# Mutating an antibody Fv against a Nocardioides DUF861 protein

The target was a DUF861 domain-containing protein from Nocardioides.

Target sequence: MSEVITSGVLSVSRGEVELADHPINPDWVLEGRPLARISEWAESADGSASHWTWDCTAGRFRWYYDVDETIVIIEGGCSIQVDEEPPVLLGVGDAAYFPAGHWVTWTVEHYVRKHAVVRVPVPRTMRYVVNGFGRRTHRLRDAMP

Starting heavy chain (HC) and light chain (LC), each numbered sequentially: VH: QVQLQESGPGLVAPSQSLSITCTVSGFSGTISNINWVRQPPGKGLEWLGMIWAAGNTAYNSALKSRLSISKDNSKSQVFLKMNSLHTDDTARYYCARYDSSPLGYWGQGTTLTVSS VL: DIVLTQSPASLSASVGETVTITCRASGNIYDVLAWYQQKQGKSPQLLVYYADKLADGVPSRFSGSGSGTQYSLKINSLQPDDFGSYYCQHDGLNTTTFGGGTKLEIK

All structures and binding outcomes described here are computational predictions, and none has been tested by experiment.

## CDR-L3 and the residues around it

The mutant HC M50Q + LC G92Y was, by the model, far less likely to bind than the starting design, which remained the template. HC Met50, in CDR-H2, had rested against target Arg33, while LC Gly92, in CDR-L3, had only grazed target Ala58. Glutamine made the first site more polar and tyrosine added a large ring at the second. The mutant could not be placed reliably on the target, and either change might have been responsible.

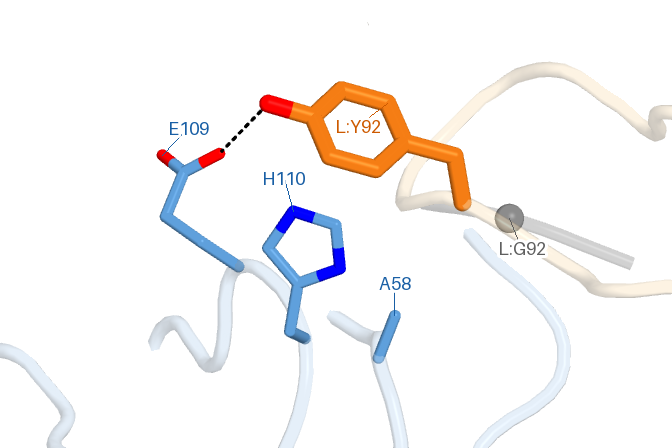
LC G92Y near target Ala58, Glu109 and His110, with the old side chain in gray, the new one in orange and target residues in blue. Each close-up shows one of several predicted models, with close polar atoms joined by dashes; the discussion ignores those that don't recur across predictions.

LC Y30M + LC G92L also left the Fv much less likely to bind in the model. LC Tyr30, in CDR-L1, had lain against target His110 and Tyr111, ring-bearing neighbors that a flexible methionine would plausibly fit less well. Leucine meanwhile put a branched hydrocarbon where glycine had no side chain. No dependable complex emerged, and the two effects could not be separated.

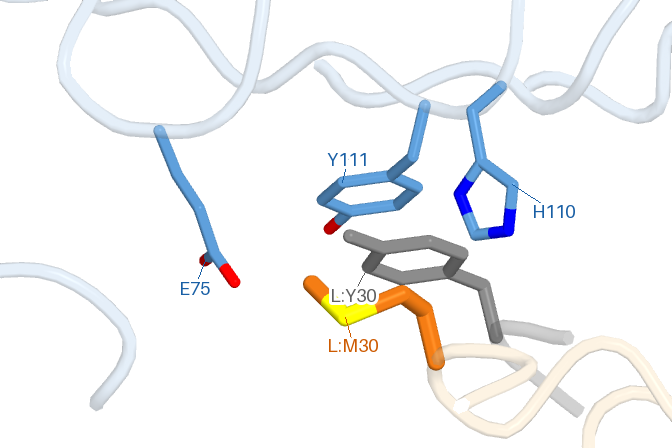
LC Y30M with target Glu75, His110 and Tyr111.

With HC W52R + LC L93I, the predicted likelihood of binding fell steeply. HC Trp52 had covered the target loop residues Glu31 and Gly32 and hydrogen-bonded to the Gly32 backbone. LC Leu93 had contacted target Glu31, Ala58 and Gly59, with a backbone-to-backbone hydrogen bond to Gly32. Arginine removed a broad aromatic surface and isoleucine moved the branch closer to the main chain, so both could have disturbed the fit to this loop. The mutant's position on the target was unresolved.

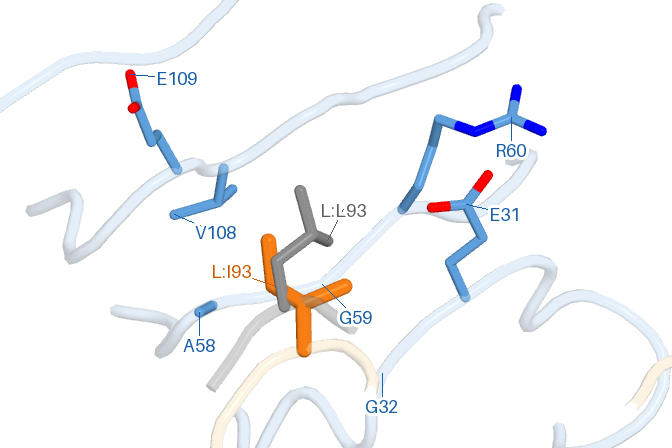
LC L93I among target residues including Glu31, Gly32, Ala58 and Gly59.

LC L93P alone was enough to make binding far less likely by the model, which found no convincing arrangement of the two proteins. Proline lacks an amide hydrogen, restricts the backbone and has less reach than leucine. It may therefore have distorted CDR-L3 while giving up the packing against target Glu31, Ala58 and Gly59.

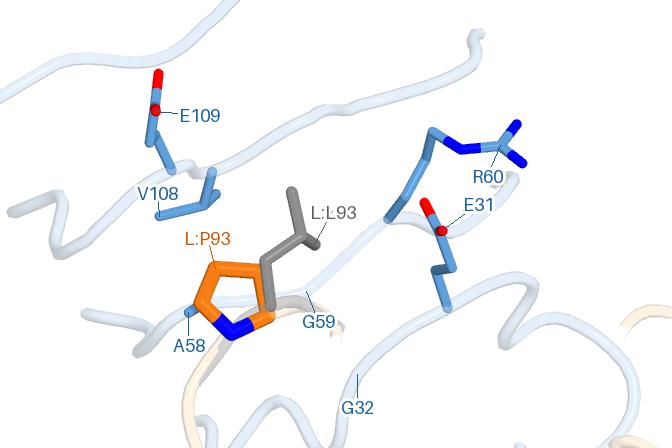
LC L93P laid onto the template's pose, with target residues including Glu31, Gly32, Ala58 and Gly59.

The model judged the single mutant LC G92Y much less likely to bind as well. The light touch of glycine on target Ala58 gave way to no well-defined complex, perhaps because the site could not accommodate so large a ring. This mutation could thus have accounted for the first mutant's result, leaving the effect of HC M50Q unknown.

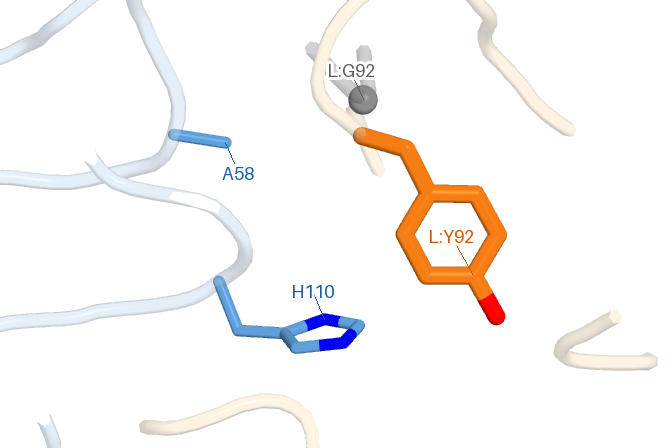
LC G92Y beside target Ala58 and His110.

LC N94Y made the Fv more likely to bind, according to the model, and became the template. Asparagine at this CDR-L3 position had scarcely reached target Glu31, whereas tyrosine both lay against it and hydrogen-bonded to it. A longer side chain ending in a hydroxyl is well suited to an exposed carboxylate, which probably explained the gain. HC Asn56 also traded its hydrogen bond to the target Leu30 backbone for one to Glu31, while LC Leu93 lost its contact with Glu31 and its backbone bond to Gly32.

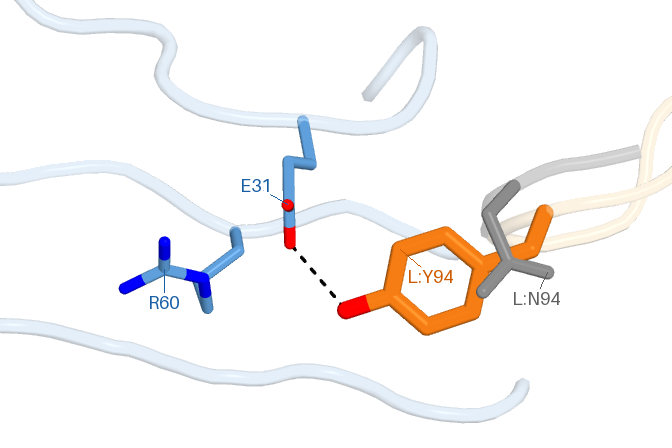
LC N94Y with target Glu31 and Arg60.

## CDR-L1 and the contacts with target Arg33

On this template, LC Y30V + LC L93W was predicted to be far less likely to bind. Valine offered little to replace the LC Tyr30 ring against target His110 and Tyr111, and tryptophan may have been too large for the space LC Leu93 occupied beside target Ala58 and Gly59. With no trustworthy complex to inspect, both explanations remained conjecture.

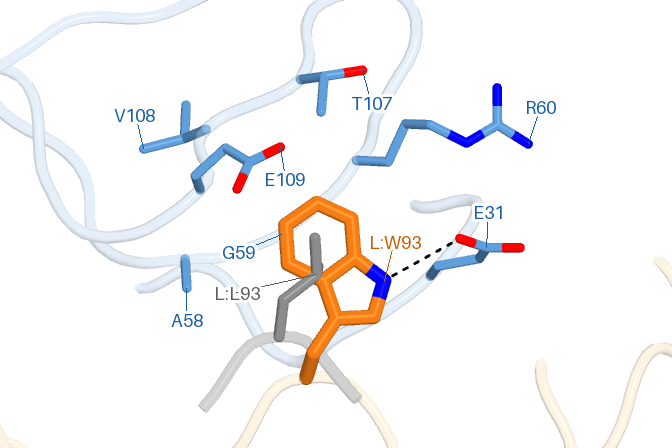
LC L93W among target residues including Ala58, Gly59 and Glu109.

A large drop in the modeled likelihood of binding followed HC M50Y + LC Y30N, and the Fv again had no settled position. A rigid ring replaced the pliable HC Met50 next to target Arg33, while a short amide replaced the LC tyrosine next to target His110 and Tyr111. Crowding at one site or lost packing at the other could have been the cause.

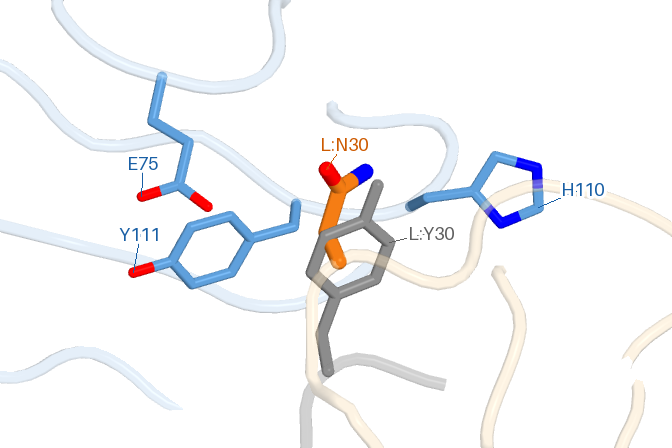
LC Y30N with target Glu75, His110 and Tyr111.

HC Y98M + LC D91A was likewise much less likely to bind, by the model. Both original residues had engaged target Arg33: HC Tyr98, in CDR-H3, through packing, and LC Asp91, in CDR-L3, through packing and a salt bridge. An aromatic ring and a carboxylate are complementary partners for arginine's flat, positively charged tip. Removing them together probably left it poorly supported, although the uncertain structure could not show which loss mattered more.

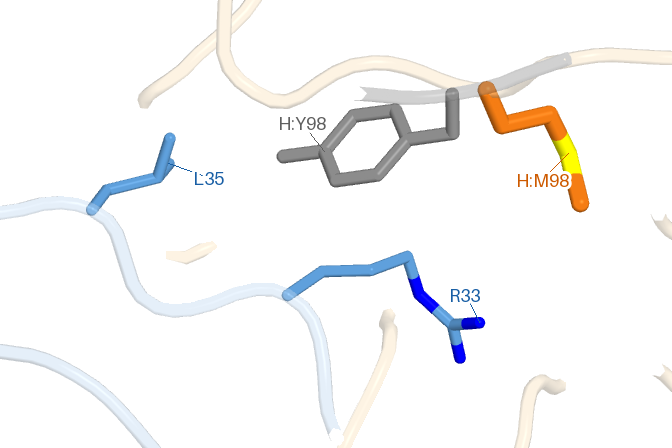
HC Y98M laid onto the template's pose, with target Arg33 and Leu35.

## CDR-L2 and the sites facing target Glu31

The model rated LC D52S + LC K53R more likely to bind, and both CDR-L2 mutations were carried forward. LC Lys53 had simply rested against target Asp21, but arginine formed a salt bridge with it, plausibly helped by its longer reach and forked tip. The arginine also came close to the like charge of target Arg37, and LC Tyr50 stopped packing on that residue. LC position 52 made no lasting target contact as aspartate or serine. The salt bridge was the most visible explanation, but an indirect contribution from serine could not be excluded.

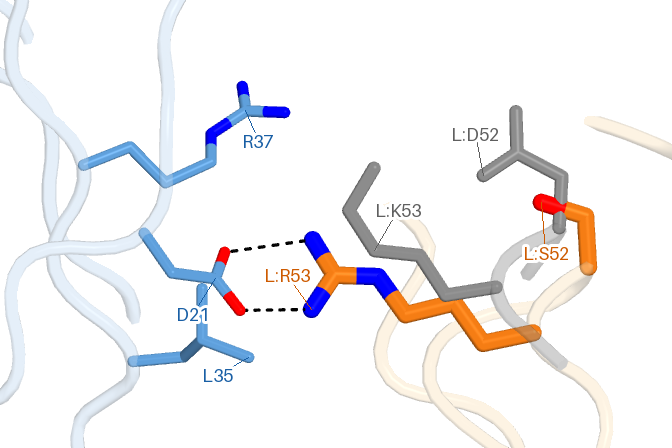
LC D52S + LC K53R with target Asp21, Leu35 and Arg37.

LC Y30K + LC Y94N made binding far less likely in the model and yielded no reliable complex. Reverting to asparagine removed the tyrosine that had engaged target Glu31, and lysine put a flexible, charged chain where LC Tyr30 had met target Tyr111. Because the starting design had adopted a defined pose with LC Asn94, suspicion fell on the lysine, though it was not tested alone.

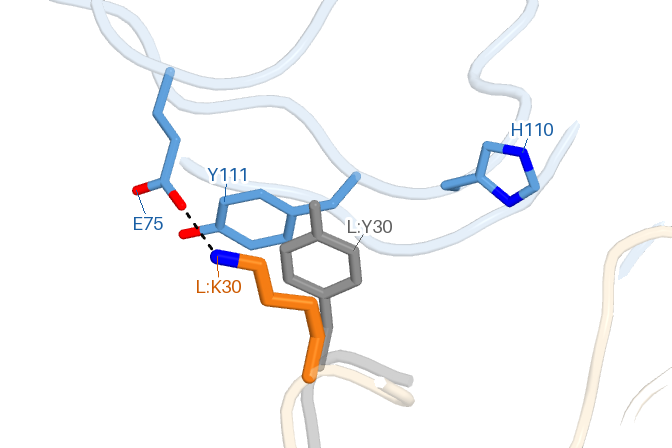
LC Y30K with target Glu75, His110 and Tyr111.

HC W52N + LC R53K was less likely to bind by the model, and the template was kept. HC Asn52 hydrogen-bonded to the target Leu30 backbone but gave up tryptophan's contacts with Glu31 and Gly32, and HC Asn56 lost its bond to Glu31. The restored LC lysine only brushed target Asp21, without a salt bridge. New packing, of HC Met50 on target Gly32 and of LC Tyr30 on target Glu75 and Gly76, apparently did not compensate for these combined losses.

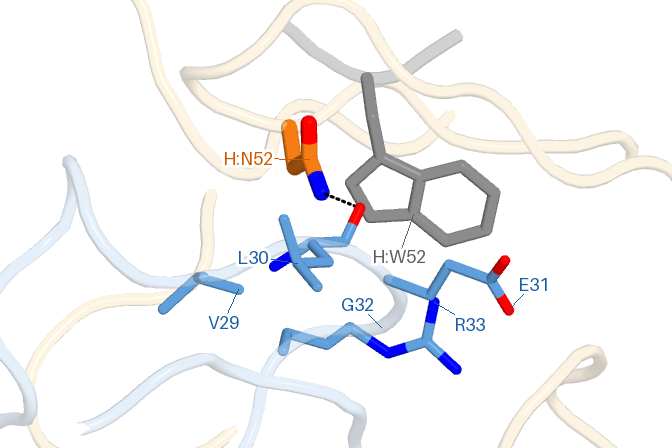
HC W52N beside the target segment from Val29 to Arg33.

## Where CDR-H3 and CDR-L3 meet the target

With HC G104A + LC G92N, the Fv was predicted to be more likely to bind, and this mutant became the template. LC Gly92 had by then been hydrogen-bonding to target Arg33 through its backbone; asparagine instead lay against target His110 and hydrogen-bonded to it. A compact amide with a polar partner seemed to suit this site better than the tyrosine or leucine tried on the starting design.

HC position 104 had no steady target contact before or after, but alanine may have influenced the shape of CDR-H3, so credit could not be assigned. In that loop, HC Tyr98 gained packing and a hydrogen bond at target Gly32, both of which HC Trp52 lost, and HC Pro102 reached target Arg33. LC Arg53 was also no longer close to target Arg37.

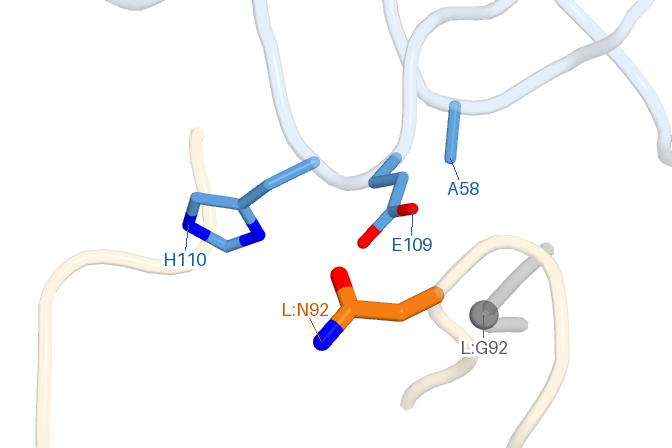
LC G92N with target Ala58, Glu109 and His110.

LC D91W lowered the modeled likelihood of binding and was not retained. Aspartate's salt bridge to target Arg33 disappeared, and tryptophan found no stable contact in its place. HC Tyr98 lost its bond to the target Gly32 backbone and HC Pro102 left Arg33, although LC Tyr30 gained contact with target Glu75. The acid therefore appeared to help organize the surroundings of the arginine.

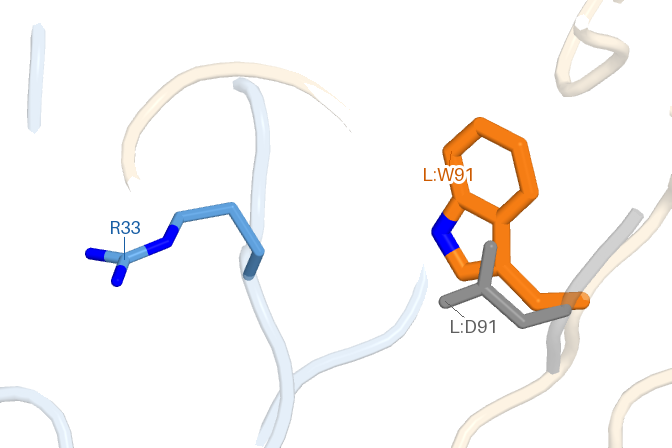
LC D91W beside target Arg33.

## The interface as a whole

The best design carried HC G104A + LC D52S + LC K53R + LC G92N + LC N94Y. By the model it was far more likely to bind than the starting Fv, although its interface was predicted with only moderate confidence.

Final sequences: VH: QVQLQESGPGLVAPSQSLSITCTVSGFSGTISNINWVRQPPGKGLEWLGMIWAAGNTAYNSALKSRLSISKDNSKSQVFLKMNSLHTDDTARYYCARYDSSPLAYWGQGTTLTVSS VL: DIVLTQSPASLSASVGETVTITCRASGNIYDVLAWYQQKQGKSPQLLVYYASRLADGVPSRFSGSGSGTQYSLKINSLQPDDFGSYYCQHDNLYTTTFGGGTKLEIK

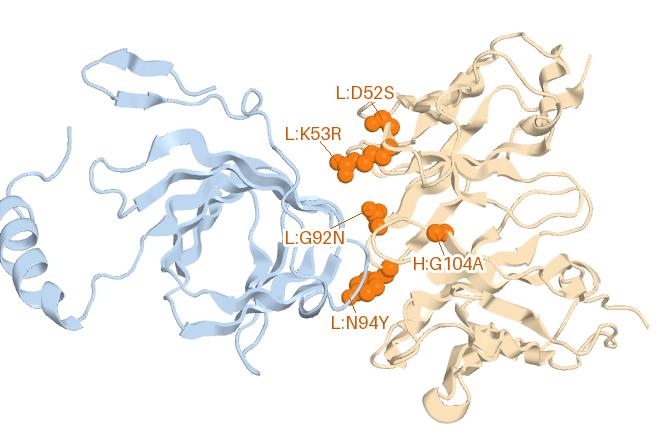
The final complex, with the target in pale blue, the Fv in pale orange and the side chains that differ from the start as orange spheres.

The predictions favored a binder that enclosed the target loop from Glu31 to Arg33. Glu31 was matched by the hydrogen-bond donors LC Tyr94 and HC Asn56 and by the ring of HC Trp52. Arg33 called for an acid at LC 91, supported by packing from HC Tyr98 and HC Pro102. Around this center, the favored residues were LC Arg53 opposite target Asp21, a small polar LC Asn92 at target His110, and the aromatic LC Tyr30 against His110 and Tyr111. LC Leu93 contacted target Glu31, Gly59 and Glu109, forming a backbone hydrogen bond with Glu109.

The clearest changes to avoid, each modeled alone, were tyrosine at LC 92, proline at LC 93 and tryptophan in place of LC Asp91. Every replacement of LC Tyr30, HC Met50, HC Trp52 or HC Tyr98 also accompanied a poorer prediction, but always alongside a second mutation, so the case for preserving them was less direct.